# A nanobody on the sheet and loops of a histidine kinase

The binder, a 126-residue nanobody, covers a patch of β-strands and flanking loops on a histidine kinase from Alcaligenaceae. The strands mix hydrophobic side chains with arginines and a threonine. One loop is acidic, and another presents a glycine and a proline.

Target sequence: MSNLTPLAALYQSVVQEELGLVARVDDDGDVLFRHPDLGTMFFSLSESDPEFMRLVYPSFVDANELGVTRLQLLEVVNAVNHGCKAVKLSVQAASGPTAGRVSASIESFVAAPDKLPAPELLRAIVARCVSAIRHSAGQVLKDALELSQGAAKPAK

Starting binder sequence: QVQLVETGGGLVQPGGSLRLSCTASGFTGSPKALNWVRQAPGKGLEWLSGIFLSFGDTYYADSVKGRFTISRDNAKNTLYLQMNSLQPDDTAVYFCAKAGKGFFYGADYVSYMAYWGQGTQVTVSS

Numbering runs sequentially along each chain and follows no antibody scheme. All structures are computed, and each swap's effect is inferred from those predictions rather than measured.

At the start, the binder's CDR1 loop faces target Asp26, Asp27 and Asp30, while CDR2 lies across target Leu32, Arg34 and Thr40. CDR3 reaches target Asp28, Val56 and Pro97. Each round is built on, and compared with, the best design so far.

## CDR3 and the glycine–proline loop

The Tyr109→Asp variant's affinity is estimated to be far higher than the starting design's. The tyrosine rests on target Gly96 and Pro97, whereas the aspartate only grazes Ala93 and Ala94. The binder shifts, pairing its Lys65 with target Glu65 and setting its Phe104 against target Phe42. The benefit may come from this repositioning, since the aspartate itself touches so little. Asp109 is carried forward.

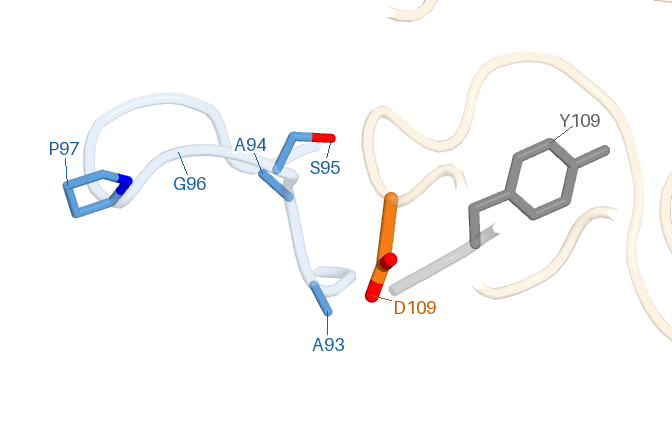
Tyr109→Asp beside target Ala93 to Pro97, with the old side chain gray, the new one orange and target residues blue. Only one of the repeated predictions is pictured each time, with dashes for its possible hydrogen bonds; the text goes by what most predictions agree on, which may be fewer bonds.

## CDR1, CDR2 and the strand surface

What Pro31→Asn with Phe52→His is predicted to do to binding is reduce it sharply. Binder Pro31 only skims the acidic loop, but Phe52 lies against target Leu32, Thr40 and Pro58. The variant cannot be placed reliably. A more polar ring may suit that largely hydrophobic patch poorly, though losing the proline's rigidity could also matter.

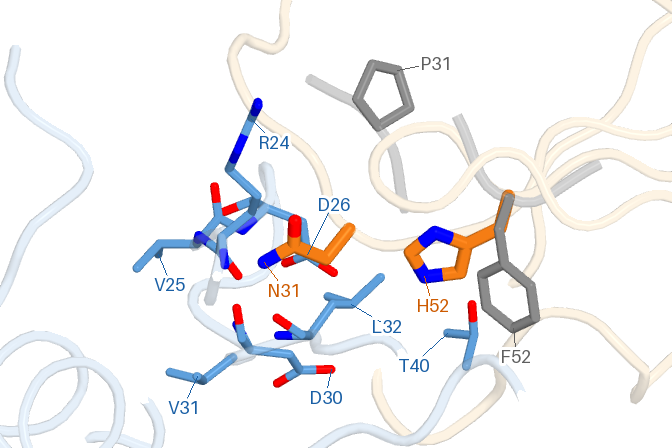
Pro31→Asn and Phe52→His laid onto the earlier pose, near target Asp26, Asp30, Leu32 and Thr40.

The modelled interface for Phe27→Arg with Phe55→Ile is far worse than that of the best design so far. Binder Phe27 leans on target Asp27, while the arginine merely brushes Asn3. Binder Phe55 covers target Arg24, Leu32, Phe33 and Arg34, while isoleucine finds no lasting partner. The pose moves and binder Ser30 loses its backbone bond to target Asp27; either missing ring could be responsible.

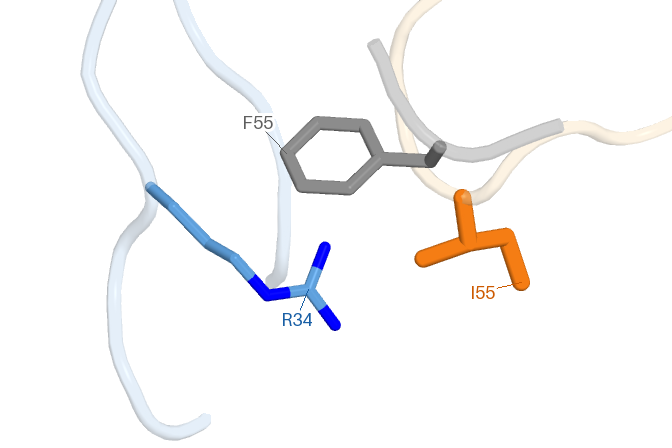
Phe55→Ile near target Arg34, with the old binder laid onto the new pose.

Predicted consequence of Asp57→Trp: greatly weakened binding. The aspartate forms a salt bridge with target Arg34 and hydrogen-bonds to both the backbone and side chain of target Thr40. With tryptophan, no dependable pose emerges. A bulky neutral ring presumably cannot stand in for a compact carboxylate serving both partners.

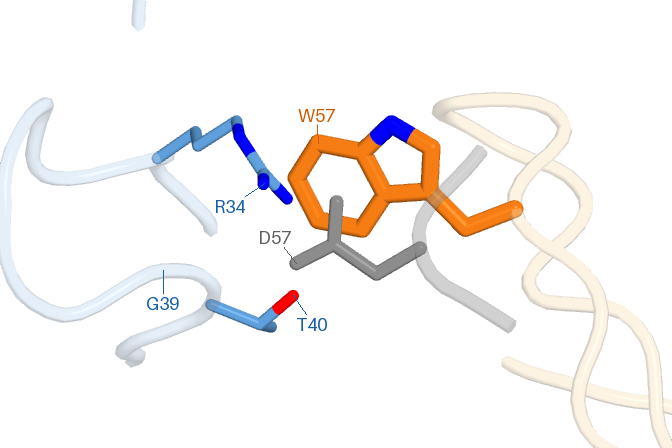
Asp57→Trp beside target Arg34, Gly39 and Thr40.

Ser54→Asp with Asp57→Gln on the binder: predicted binding down. Position 54, already touching target Arg24, gains a salt bridge to it. Gln57 keeps a hydrogen bond to target Thr40 but loses the backbone bond and the bridge to Arg34, and binder Lys65 parts from target Glu65. The new charge pair apparently does not cover these losses, and Tyr109→Asp remains the only swap kept.

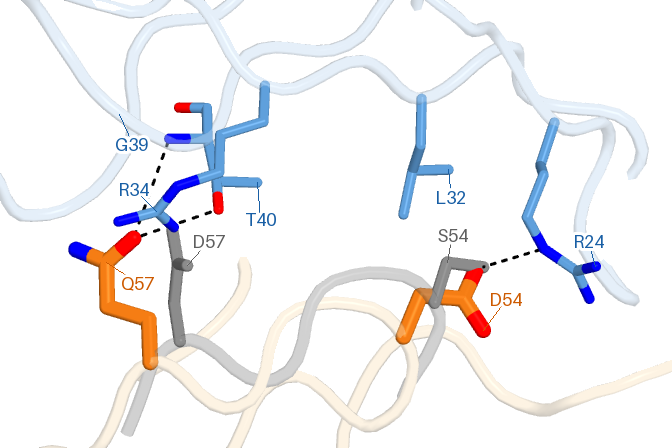
Ser54→Asp and Asp57→Gln with target Arg24, Leu32, Arg34 and Thr40.

## CDR3 and CDR2 across the sheet

With Phe104→Gly and Asp108→Phe, affinity is estimated to be higher than that of the best design so far. Position 104 gives up its packing against target Phe42 and Pro58, and binder Phe52 now reaches Phe42. Position 108 goes from grazing target Arg101 to a backbone hydrogen bond with Gln92, while binder Leu45 gains one with target Ser95. CDR3 may settle more comfortably, though neither swap can be credited alone. Both are carried forward.

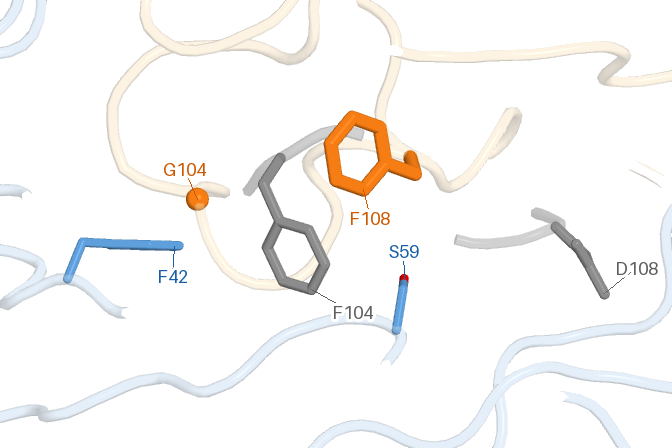
Phe104→Gly and Asp108→Phe near target Phe42 and Ser59, with the old binder laid onto the new pose.

What Asp57→Asn with Tyr105→Lys does to modelled binding is cut it severely. Asparagine still hydrogen-bonds to target Thr40, but lacks the backbone bond and the salt bridge to Arg34. Position 105 trades contact with target Val56 for a backbone hydrogen bond with Gln92. Because asparagine nearly matches aspartate in size, the missing charge is a plausible cause, although the lysine may contribute.

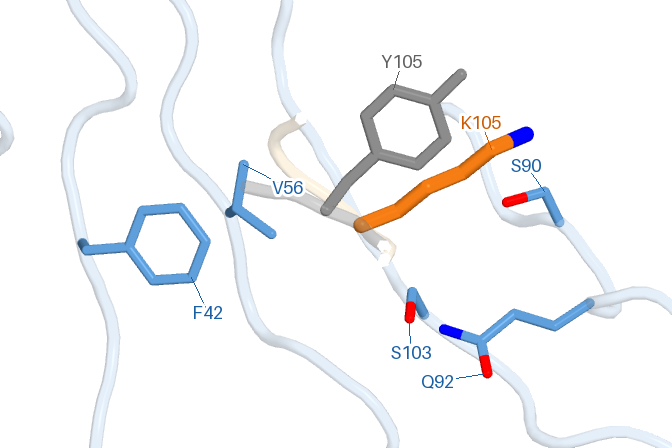
Tyr105→Lys among target Phe42, Val56, Gln92 and Ser103.

The predicted interface for Phe55→Tyr is worse than that of the best design so far. The ring stays on target Leu32, Phe33 and Arg34, exchanges Arg24 for Thr40, and adds a hydrogen bond to the Leu32 backbone. That bond may not repay the cost of stripping water from the hydroxyl and fitting it in.

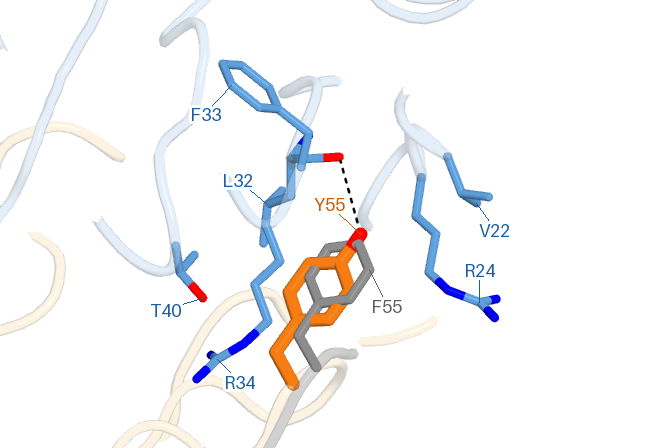
Phe55→Tyr with target Val22, Arg24, Leu32, Phe33, Arg34 and Thr40.

## The acidic loop and neighbouring strands

Expected consequence of Thr28→Arg with Tyr105→Phe: binding roughly preserved. Binder position 28 keeps its backbone hydrogen bond with target Asp27, and the arginine finds no salt bridge despite the nearby acids. Position 105 loosens from target Val56 to light contact with Phe42, Arg54 and Val56. Neither swap is kept.

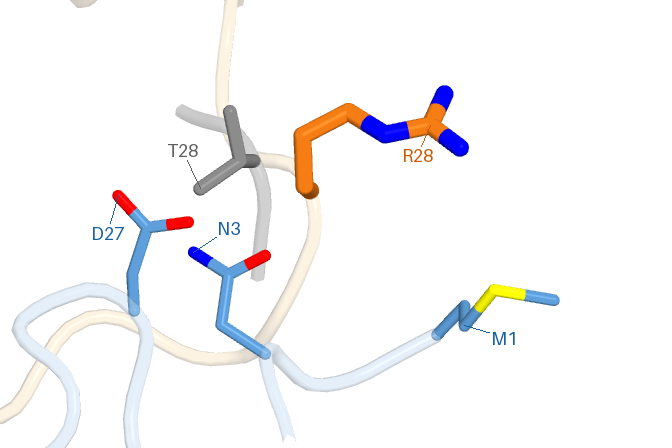
Thr28→Arg near target Met1, Asn3 and Asp27.

Phe55→Val on the binder: computed binding down. Valine touches target Leu32, Arg34 and Thr40 but no longer reaches Arg24 or Phe33, and binder Lys32 and Phe52 both lose contact with target Phe42. Hydrophobic character alone seems insufficient here without the breadth of the ring.

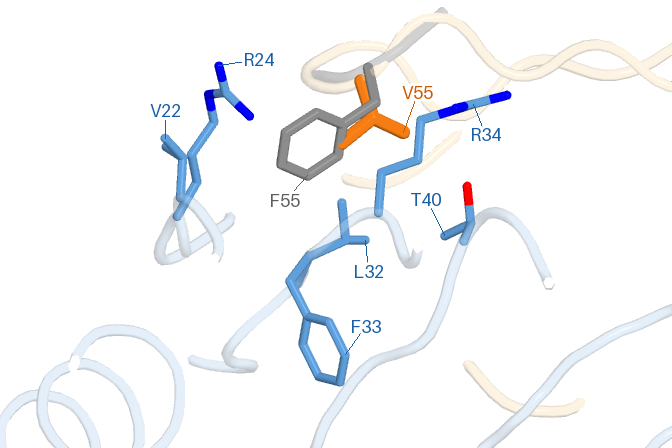
Phe55→Val with target Arg24, Leu32, Phe33, Arg34 and Thr40.

The Phe52→Thr variant's affinity is estimated to be far lower than that of the best design so far. The phenylalanine spans target Thr40, Phe42 and Pro58, and with threonine the binder's placement becomes uncertain. This swap isolates position 52, suggesting that a small polar side chain cannot fill the space against this patch.

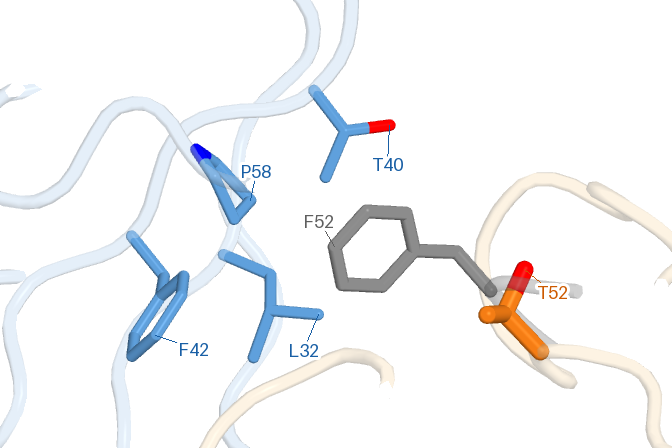
Phe52→Thr beside target Leu32, Thr40, Phe42 and Pro58.

What Lys32→Arg with Phe52→Tyr is expected to do to binding is reduce it greatly. Arginine retains the lysine's salt bridges to target Asp26 and Asp30 and adds one to Asp28. Tyrosine keeps target Thr40 but loses Phe42 and Pro58, and binder Leu45, Trp47 and Asp62 lose framework contacts. The hydroxyl may be unwelcome on a nonpolar surface, though the two swaps are not separated.

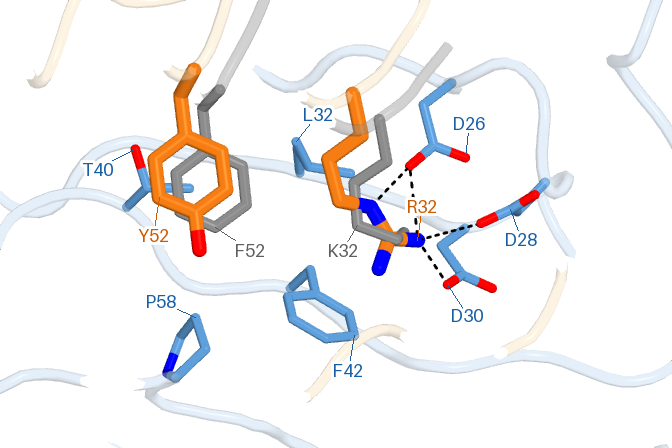
Lys32→Arg and Phe52→Tyr with target Asp26, Asp28, Asp30, Thr40, Phe42 and Pro58.

## Along CDR3 and CDR2

The modelled interface for Phe103→Gly with Ser111→Gly is about equal to that of the best design so far. Neither binder position holds a consistent contact with the target before or after, which fits the result. Binder Phe108 gains a backbone hydrogen bond with target Arg101, to no evident benefit, and the swaps are set aside.

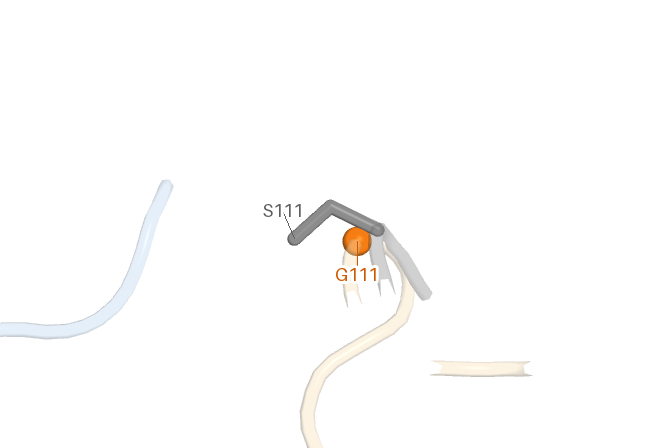
Ser111→Gly, with no target residue near enough to draw.

Predicted consequence of Asp57→Trp with Gly104→Phe: much weaker binding. The pair restores a ring where glycine only brushes target Phe42, but removes the carboxylate that holds target Arg34 and Thr40. No trustworthy pose results. Asp57→Trp behaves the same way alone in an earlier round, so it is probably enough to explain this drop.

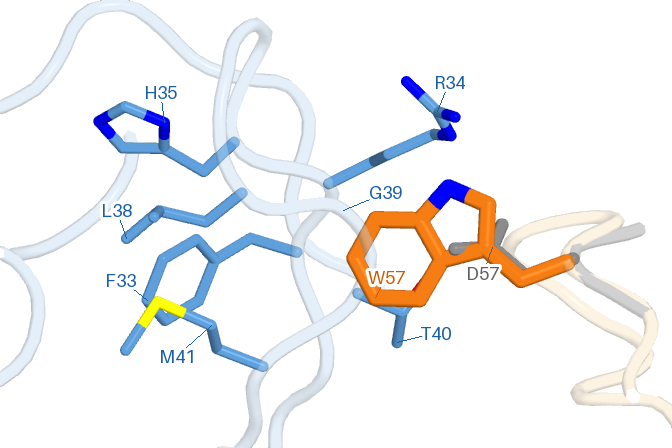
Asp57→Trp laid onto the earlier pose, near target Arg34, His35, Gly39 and Thr40.

## CDR1 and the other binding loops

Gly29→Tyr with Pro31→Ala on the binder: predicted binding about flat. The glycine's backbone hydrogen bond with target Asp27 gives way to tyrosine packing against Asp26 and Asp27, perhaps an even trade. Alanine, like the proline, hardly meets the target. The best design so far is unchanged.

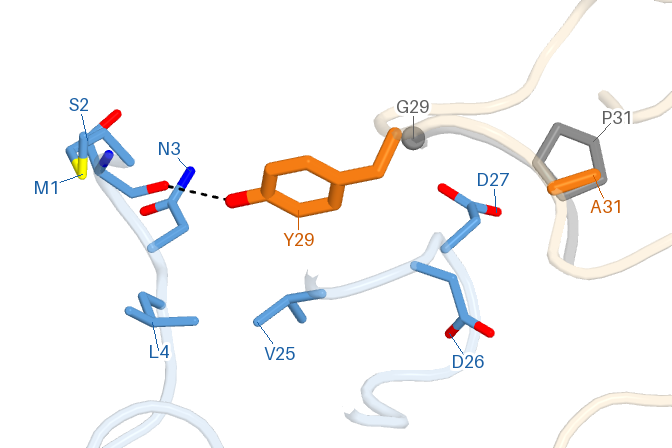
Gly29→Tyr and Pro31→Ala near target Asn3, Val25, Asp26 and Asp27.

With Ser30→Gly and Asp57→Phe, affinity is estimated to be far lower than that of the best design so far. Binder Gly30 keeps the main-chain bond to target Asp27. Binder Phe57 lies against target Arg34, Gly39 and Thr40, but offers neither the salt bridge nor the hydrogen bonds. That loss is the likelier cause, in line with the other swaps at 57.

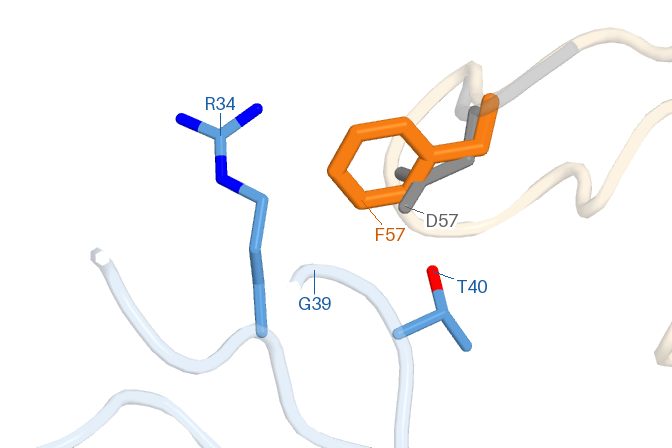
Asp57→Phe beside target Arg34, Gly39 and Thr40.

What Ser30→Ile with Phe103→Ser does to predicted binding is improve it. Binder Ile30 makes the same main-chain bond to target Asp27, and binder position 103 still has no stable partner. Elsewhere, binder Tyr105 gains contact with the target's own Ser103. The contacts do little to explain the improvement, and both swaps are carried forward.

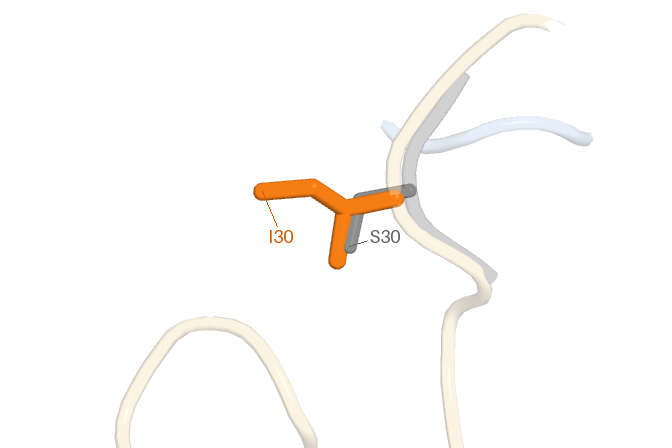
Ser30→Ile, with no target residue close enough to show.

The computed interface for Ile30→Thr is about equal to that of the best design so far. The bond to target Asp27 persists, as it does with serine and glycine, consistent with a link made entirely by backbone atoms. Ile30 stays.

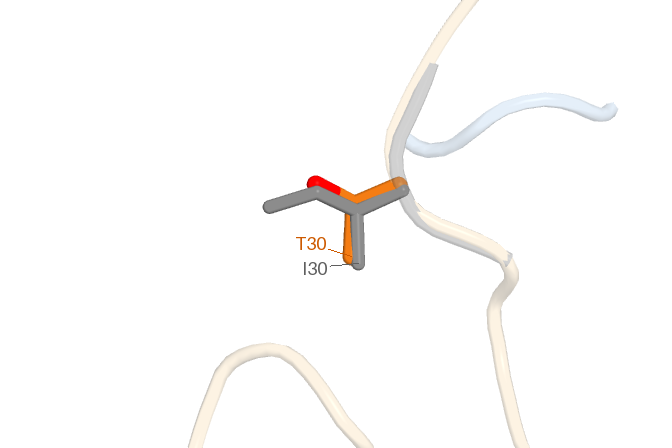
Ile30→Thr, with no target residue within drawing range.

## The whole interface

The best design overall carries Ser30→Ile, Phe103→Ser, Phe104→Gly, Asp108→Phe and Tyr109→Asp. Its interface is confidently modelled, and its predicted binding is far better than the starting design's.

Final binder sequence: QVQLVETGGGLVQPGGSLRLSCTASGFTGIPKALNWVRQAPGKGLEWLSGIFLSFGDTYYADSVKGRFTISRDNAKNTLYLQMNSLQPDDTAVYFCAKAGKGSGYGAFDVSYMAYWGQGTQVTVSS

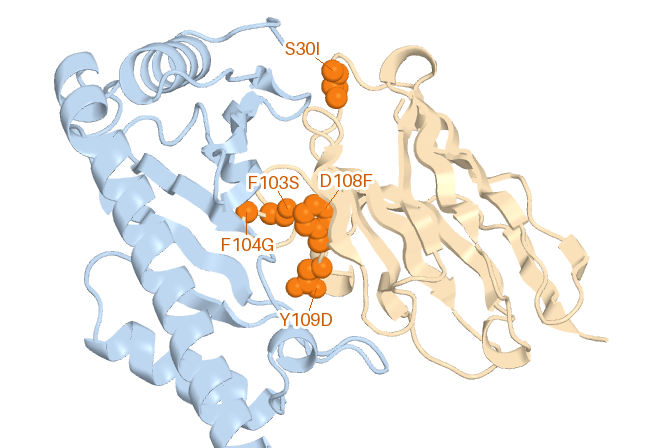
The final complex, with the target pale blue, the binder pale orange and side chains that differ from the start as orange spheres.

The predictions favor a binder anchored by three CDR2 side chains. Phe52 sets a plain aromatic ring against target Leu32, Thr40, Phe42 and Pro58, and Phe55 spreads another over target Val22, Arg24 and Leu32 to Arg34. Asp57 supplies a short, negatively charged side chain for target Arg34 and Thr40.

Around this core, the favored design meets target Asp27 through backbone hydrogen bonds from CDR1, where positions 28 to 30 accept varied side chains. Binder Lys32 pairs with target Asp26 and Asp30, and binder Lys98 with target Asp28, though neither lysine is tested alone. In CDR3, the predictions prefer aspartate to tyrosine at 109, and Gly104 together with Phe108. They also favor binder Ser103 combined with isoleucine or threonine at 30.

The predictions argue against shrinking either CDR2 ring or making it more polar, and against an amide or an aromatic residue at 57. Where those positions are disturbed, an added salt bridge or hydrogen bond does not restore modelled binding.